# Fitting a nanobody to a helical patch on a molybdenum metabolism regulator

This site on a Bacillaceae molybdenum metabolism regulator poses a mixed chemical problem. Its helices present aromatic rings, leucines and small alanines alongside charged groups of both signs, so a binder must cover nonpolar surface without leaving polar atoms stranded.

Target sequence: MNKQQFWQLIEQSNKQEEPIEWLTETLAQKEVAEIVDLEYYFQTFQQESYQSRLWAAAYLLMDGCSDDTFDYFCGWLIIQGEETFHKVLESPEYLAAYITEENLGEEGYPQNEELLTAGFDACTLKKTGDIK

Starting nanobody: QVQLVESGGGLVQAGGSLRLSCAASGSLEGLLGEGWYRQAPGKQRELVATILYDGGTMYADSVKGRFTISRDNAKNTVYLQMNSLKPEDTAVYYCRHAFERSGSMESYWGQGTQVTVSS

A model of the two together, with the target as the first chain:
Amino acid sequence: MNKQQFWQLIEQSNKQEEPIEWLTETLAQKEVAEIVDLEYYFQTFQQESYQSRLWAAAYLLMDGCSDDTFDYFCGWLIIQGEETFHKVLESPEYLAAYITEENLGEEGYPQNEELLTAGFDACTLKKTGDIK
Amino acid sequence: QVQLVESGGGLVQAGGSLRLSCAASGSLEGLLGEGWYRQAPGKQRELVATILYDGGTMYADSVKGRFTISRDNAKNTVYLQMNSLKPEDTAVYYCRHAFERSGSMESYWGQGTQVTVSS
């Protein structure tokens, strides 16, 4: 799996009714090496998100934030797709306009914890409780 | 540490304007940014506007084009200019200053100022 294929898979997941469930099931059909490559790209982009300006923007957009919630925010940002990911990293001010377009709900938090474990969950699903 | 003094709230007729001020005292080292938040009766507190440490601004969609956040660094004061006020803008408005200090995140909140917009 290369970088372009990673983003294509992410963007395909966004077309699904349950994006993370679909992603996990789809990864479980792939070779373990491809699942490892996805985890590598996810960690790479998550690390690119660790910028003081983005952290400040995310923290101010969220009312009440623990250290873990920034990791969940990074998961949410990556699942939005390549274009949104890069626009937000270049200009965190774009984030407020983007969230407003999605009609921010009662909790008001752009977070995705499930993406953080998708590679592990795919390995578990592929194994049916027995692949190591 | 940091103390925040909010002012400028009050009663105003729909279509009117108010300017909220939030004066900060104490050290601003590690400032991430400032913001205005509001809470109407029976609702959760919501973002109104923020200004990052480098001057970038963010607005809730409901106030975009009507409200302006600004900072006067010489006075350590952040402002919210509220124009074209509507009854739905009625709330207690809170100022927040957010910091990263010694690797941890800290927020300081004002006590709130009431804004009431009559129809």

All structures and effects described here were computed from models of the interface, and none was measured. Numbering is sequential along each chain, with no antibody scheme. Replacements were always in the binder, and residues belong to the binder unless labelled as the target's. Each mutant was compared with the template, the best design up to that point.

## Leu32 to Gln, Glu34 to Gln, Tyr53 to Ser and Glu106 to Val

Leu32 in CDR1 lay against target Ala56, and Tyr53 in CDR2 against target Arg53 and Ala56. Glu34 and Glu106 only grazed target Leu60 and Tyr59, respectively. Think of this set as a predicted upgrade to binding; it became the template.

Gln32 reached target Ser52 as well as Ala56, while Ser53 had no steady partner. Arg96 gained a salt bridge to target Asp63, and Ala98 met target Leu60. Removing two carboxylates may have suited this acidic target, but no replacement was tested alone.

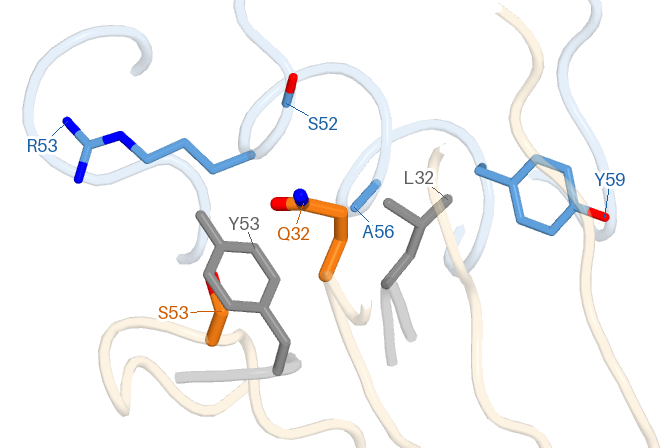
Leu32 to Gln and Tyr53 to Ser near target Ser52, Arg53 and Ala56, with old side chains gray, new ones orange and target residues blue. Here and below, any dashes link polar atoms that lie close in one sampled model; some don't hold up in repeat predictions, and the text doesn't count them.

## Arg96 to Met

Arg96 in CDR3 packed and hydrogen-bonded with target Tyr59, besides pairing with target Asp63. The replacement decreased the binder's predicted affinity.

Met96 lay against target Tyr59 and Leu60 but made neither polar interaction. Nonpolar contact apparently could not make up for the guanidinium group.

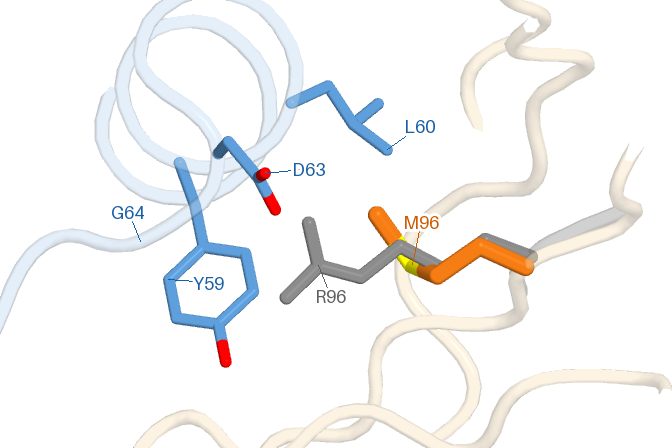
Arg96 to Met beside target Tyr59, Leu60 and Asp63.

## Ala98 to Ser

Ala98 in CDR3 rested on target Tyr59 and Leu60. With serine there, predicted affinity was severely compromised.

No reliable binding pose emerged. A hydroxyl may be costly to bury against these hydrophobic side chains, though that is inferred from the template alone.

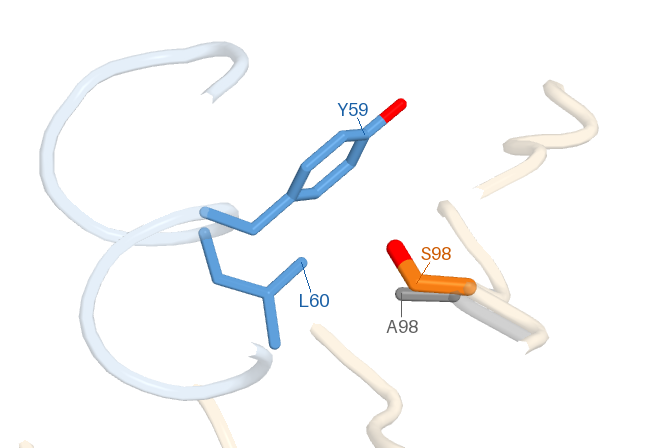
Ala98 to Ser, overlaid on the template's pose, with target Tyr59 and Leu60.

## Gly33 to Ala, Ser104 to Arg and Met105 to Thr

Gly33 brushed target Leu60 and Ser104 brushed target Trp55, while Met105 spread across target Trp55, Ala56 and Tyr59. With these replacements, the binder was expected to fall far short of the template.

It could not be placed with confidence. Threonine may be too short to stand in for methionine, but either of the other changes could be responsible.

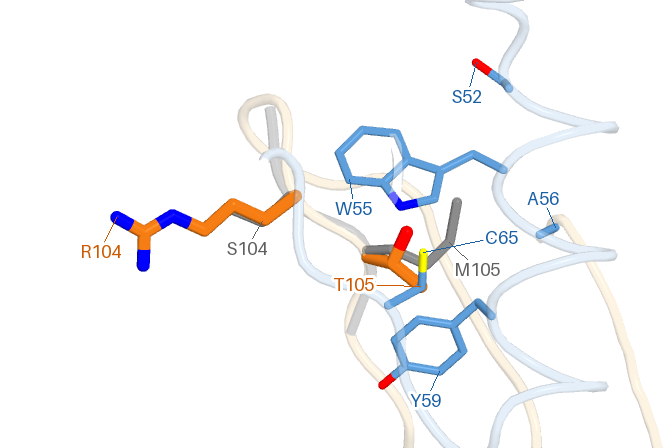
Met105 to Thr and Ser104 to Arg, overlaid on the template's pose, near target Trp55, Ala56 and Tyr59.

## Gln32 to Glu, Phe99 to Tyr and Val106 to Glu

Gln32 touched target Ser52 and Ala56, Phe99 had no steady partner, and Val106 skimmed target Tyr59. The combination was roughly neutral for predicted binding, and the template stayed.

Glu32 kept only target Ser52, the other two stayed peripheral, and Arg96 lost a hydrogen bond to target Tyr59. These edge positions seemed able to accept polar groups.

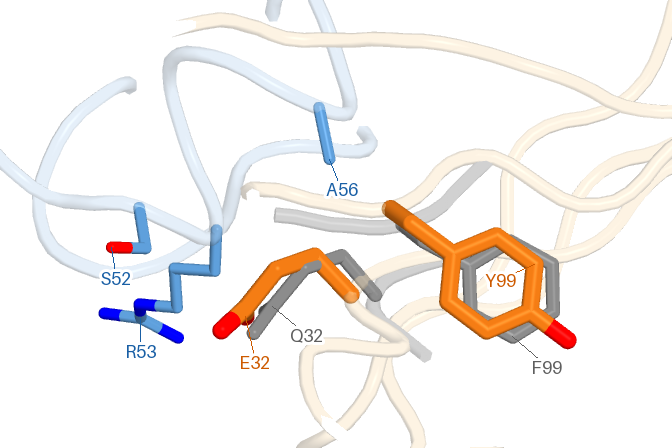
Gln32 to Glu and Phe99 to Tyr, with target Ser52, Arg53 and Ala56.

## Met105 to Leu

This time only Met105, lying over target Trp55, Ala56 and Tyr59, was replaced. Leucine lowered the modelled affinity.

It retained both aromatic partners but lost target Ala56, and Ala98 slipped off target Leu60. Methionine's flexible, unbranched chain probably followed this surface more closely.

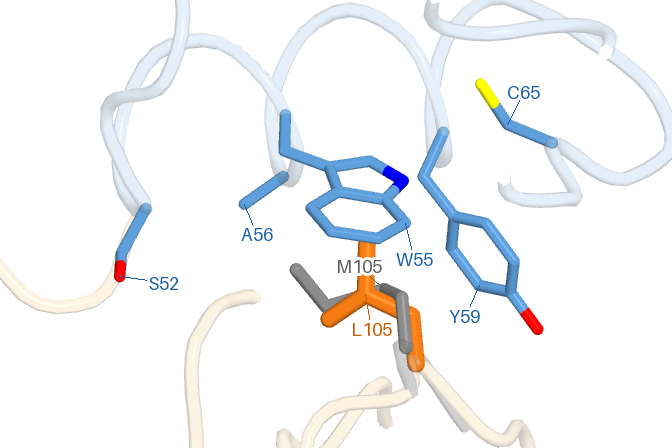
Met105 to Leu against target Trp55, Ala56 and Tyr59.

## Gln32 to Ser

Serine shortened the side chain that met target Ser52 and Ala56. Predicted affinity was essentially unaltered, so Gln32 stayed.

Ser32 touched only target Ser52, while Tyr37 and Arg96 picked up packing with target Leu60. Reaching target Ala56 from position 32 again appeared dispensable.

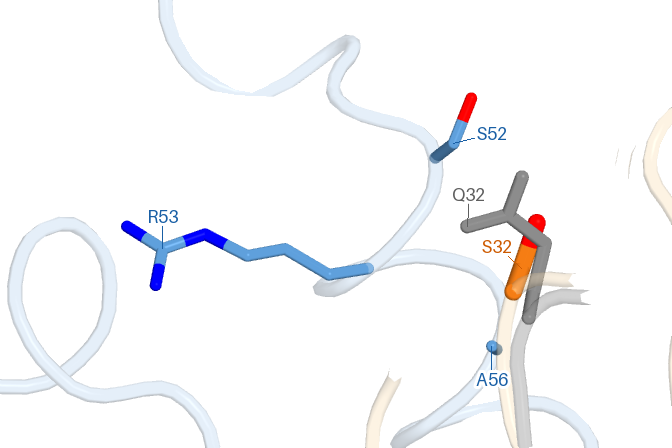
Gln32 to Ser near target Ser52 and Ala56.

## Asp54 to Leu, Tyr59 to Leu, Arg96 to Ile and Ala98 to Ile

Asp54 and Arg96 formed salt bridges with target Arg53 and Asp63, respectively. The binder's Tyr59 grazed target Ala96, and Ala98 sat on target Tyr59 and Leu60. Carrying all four replacements, the binder was predicted to underperform the template.

Both salt bridges vanished, and Leu54 and Ile96 made only glancing contact. Ile98 kept alanine's partners, but Met105 lost target Tyr59. The missing charge pairs are a plausible cause, though not an isolated one.

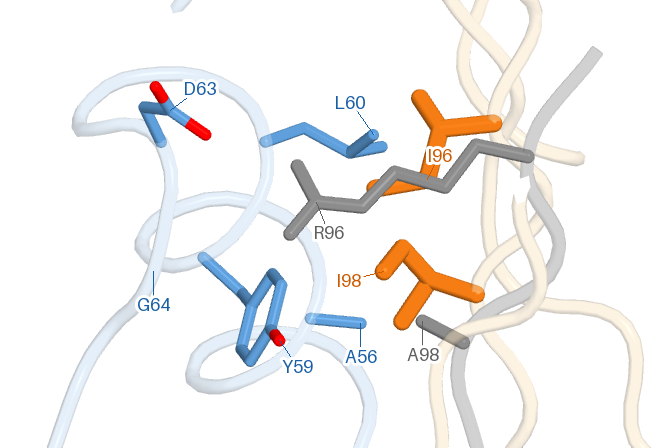
Arg96 to Ile and Ala98 to Ile near target Tyr59, Leu60 and Asp63.

## Gly33 to Trp, Gly56 to His and Ser107 to Trp

The glycines lightly touched target Leu60 and Glu93, respectively, and Ser107 hydrogen-bonded to target Tyr59. This amounted to a large downgrade in computed binding.

The complex had no dependable model. Rings at three formerly small positions may simply have crowded the interface.

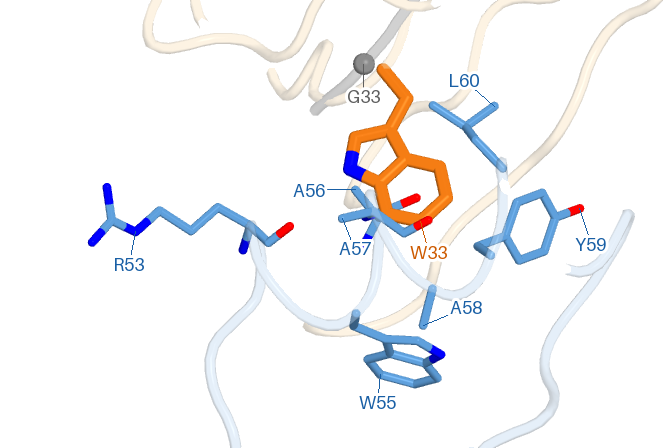
Gly33 to Trp, overlaid on the template's pose, near target Ala56, Tyr59 and Leu60.

## Met58 to Trp

Met58 in CDR2 contacted target Ala57, Leu61, Glu93 and Ala96. Tryptophan increased the predicted affinity and was carried forward.

Trp58 packed against target Glu93, Tyr94 and Ala96, and Leu52 also reached target Glu93. The broad indole probably covered this helix better, enough to outweigh the loss of a salt bridge between Arg45 and target Asp63.

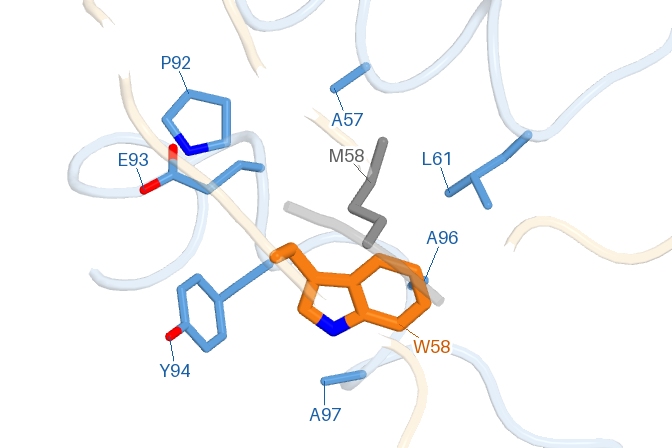
Met58 to Trp beside target Glu93, Tyr94 and Ala96.

## Thr57 to Phe, Trp58 to His, Arg96 to Met and Ala98 to Gln

Thr57 skirted target Glu93 and Tyr94, where Trp58 packed. Arg96 bonded to the backbone of target Tyr59, and Ala98 touched target Leu60. Modelled affinity was badly compromised.

No trustworthy pose was found. Met96 had already been unfavorable alone, and a smaller ring at 58 or a polar group at 98 may have added to the cost.

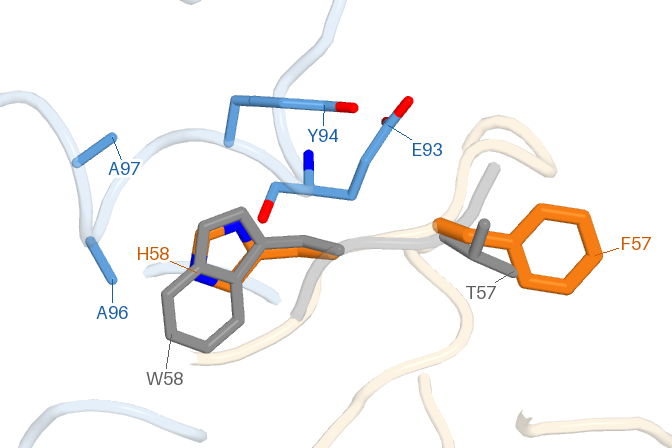
Trp58 to His and Thr57 to Phe, overlaid on the template's pose, near target Glu93, Tyr94 and Ala96.

## Trp58 to Gly

This replacement removed the indole from target Glu93, Tyr94 and Ala96. The mutant was expected to bind far more weakly than the template.

Gly58 only grazed target Glu93 and Ala96. Together with the gain over methionine, this suggested that side-chain coverage here was a major support of the interface.

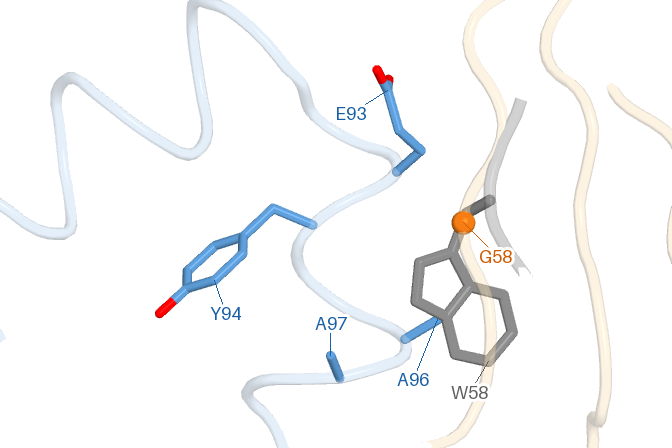
Trp58 to Gly with target Glu93, Tyr94 and Ala96.

## Leu28 to Ile, Glu100 to Asp and Ser107 to Gly

Leu28 had no steady target contact. In CDR3, Glu100 hydrogen-bonded to target Ser52 and lay on target Trp55, while Ser107 rested against target Tyr59. Together the replacements were a predicted upgrade and formed the next template.

Asp100 kept the hydrogen bond and packed on target Ser52, Gly107 bonded to target Tyr59 through its backbone, and Ala98 reached target Ala56. Ile28 still had no partner. Shorter side chains may have let CDR3 settle closer, though the individual contributions are unknown.

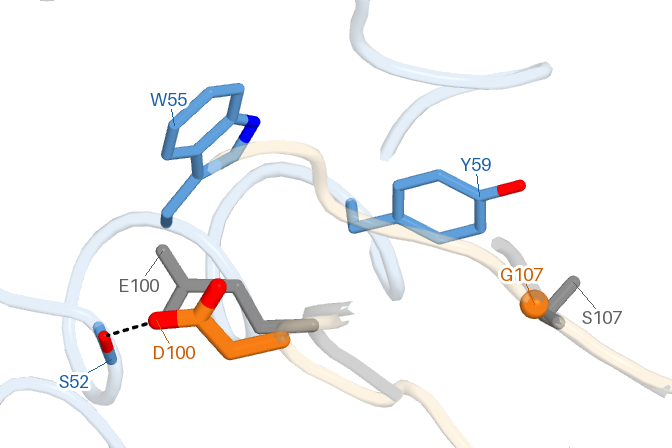
Glu100 to Asp and Ser107 to Gly near target Ser52, Trp55 and Tyr59.

## Thr57 to Arg

Thr57 sat at the fringe of target Glu93 and Tyr94. Arginine left computed affinity about the same and was not retained.

Arg57 stayed just as marginal and formed no salt bridge with target Glu93. A nearby opposite charge was apparently not enough.

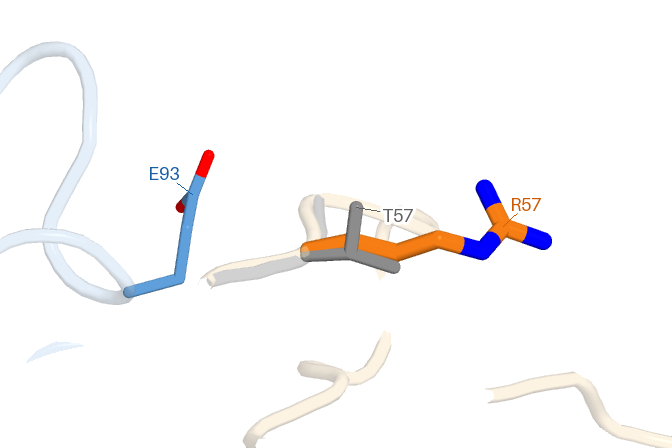
Thr57 to Arg near target Glu93.

## Gly56 to Gln, Gly103 to Pro and Met105 to Tyr

The glycines brushed target Glu93 and Trp55, respectively, and Met105 spanned target Ser52, Trp55, Ala56 and Tyr59. Predicted affinity dropped sharply.

The binder's placement became uncertain. A rigid ring may fit poorly at 105, and replacing the glycines could have strained their loops.

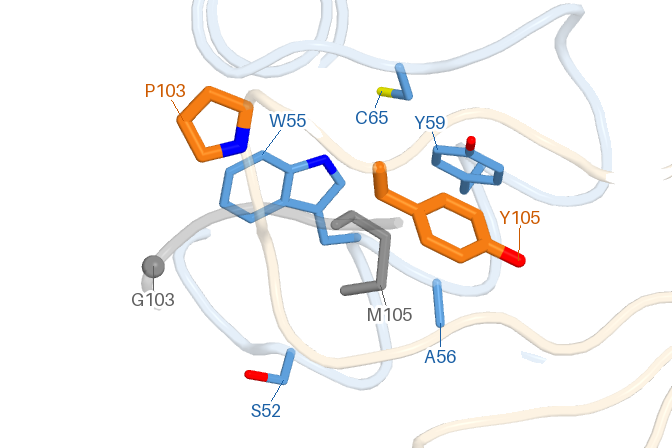
Met105 to Tyr and Gly103 to Pro, overlaid on the template's pose, near target Trp55, Ala56 and Tyr59.

## Gly33 to Ser, Ser53 to Asp and Thr57 to Ile

All three made only light contact: Gly33 with target Ala56 and Leu60, Ser53 with target Arg53, and Thr57 with target Glu93 and Tyr94. This mutant was predicted to trail the template by a wide margin.

It yielded no convincing pose, which such slight contacts do not explain. Every mutant lacking Gly33 behaved this way, hinting at tight space or a backbone requirement, but each had other changes too.

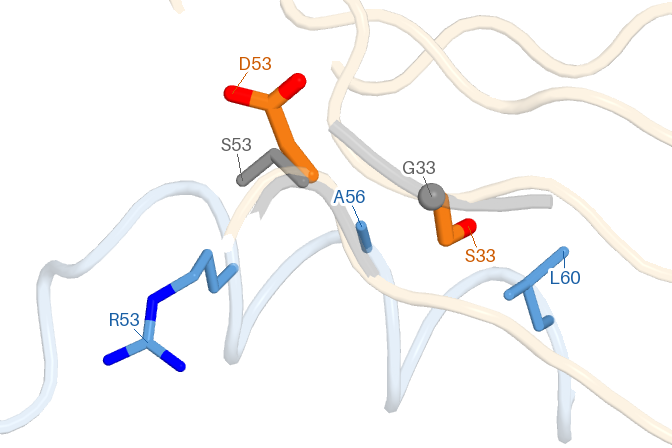
Gly33 to Ser and Ser53 to Asp, overlaid on the template's pose, near target Arg53, Ala56 and Leu60.

## Leu52 to Glu, Gly56 to Tyr, Thr57 to Trp and Asp100 to Thr

Leu52 lay against target Pro92 and Glu93, with Gly56 and Thr57 at the edge of that helix, and Asp100 bonded to target Ser52. The set was a steep downgrade to modelled binding.

The binder adopted a different pose, with Glu52 pairing with target Lys126 and Lys127 and Tyr56 bonding to target Glu31. A carboxylate beside target Glu93 may have disfavored the original arrangement, as may the added bulk.

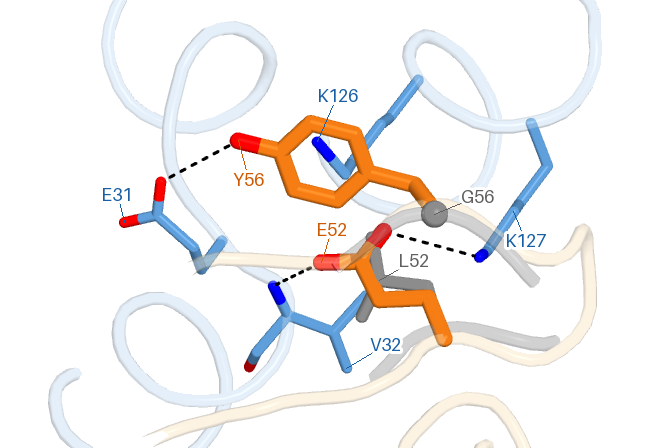
Leu52 to Glu and Gly56 to Tyr near target Glu31, Val32, Lys126 and Lys127, with the template overlaid on the new pose.

## Gly30 to Asn, Gln32 to Glu, Trp58 to Met and Gly107 to Ser

Gly30 had no steady partner, Gln32 touched target Ser52, Trp58 covered target Glu93, Tyr94 and Ala96, and Gly107 bonded to target Tyr59. These changes greatly decreased predicted affinity.

Met58 returned to its earlier contacts, losing target Tyr94, and Ser107 hydrogen-bonded to target Tyr59. Arg45 regained its salt bridge, but Arg96 left target Leu60 and Ala98 left target Ala56. Losing the indole probably contributed, since that exchange had mattered alone.

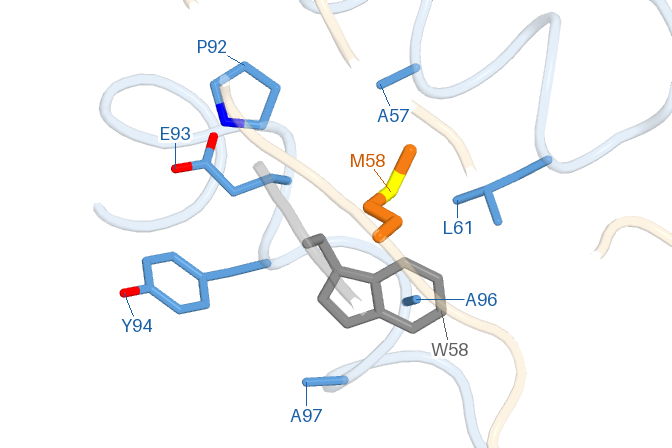
Trp58 to Met near target Ala57, Leu61, Glu93, Tyr94 and Ala96.

## What this target wants from a binder

The best design carried Ile28, Gln32, Gln34, Ser53, Trp58, Asp100, Val106 and Gly107. Its interface was modelled confidently, and its predicted binding was far better than the starting nanobody's.

Final nanobody: QVQLVESGGGLVQAGGSLRLSCAASGSIEGLQGQGWYRQAPGKQRELVATILSDGGTWYADSVKGRFTISRDNAKNTVYLQMNSLKPEDTAVYYCRHAFDRSGSMVGYWGQGTQVTVSS

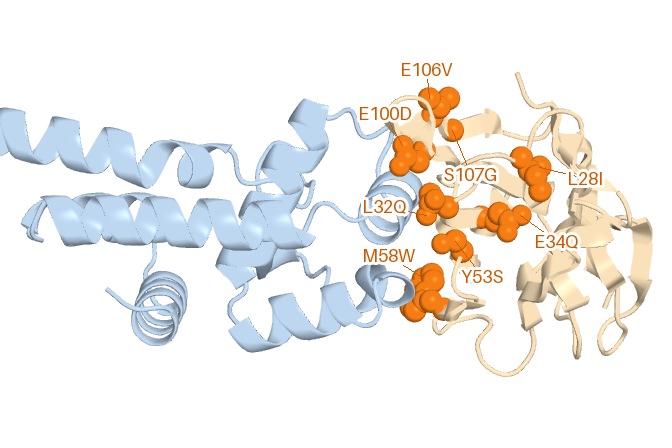
The final complex, with the target pale blue, the binder pale orange and side chains that differ from the start as orange spheres.

The predictions favor a broad aromatic side chain at 58 against target Glu93, Tyr94 and Ala96, and flexible methionine at 105 across target Trp55, Ala56 and Tyr59. They also favor small, nonpolar Ala98 against the latter helix, and Arg96, which finally hydrogen-bonded to the backbone of target Tyr59 and Met62.

With less direct evidence, they support keeping Leu52 on target Pro92 and Glu93, Asp54 paired with target Arg53, Asp100 bonded to target Ser52, and Gly107 close to target Tyr59. Framework Tyr37 and Leu47 covered target Leu60 and Leu61, but were never varied. Positions 32 and 57 tolerated the single replacements tried.

The predictions argue against shrinking residue 58, putting a hydroxyl at 98, branching residue 105 or trading Arg96 for a hydrophobic side chain. Gly33 and Gly56 also seem safest left alone, although they were only replaced in combination with other changes.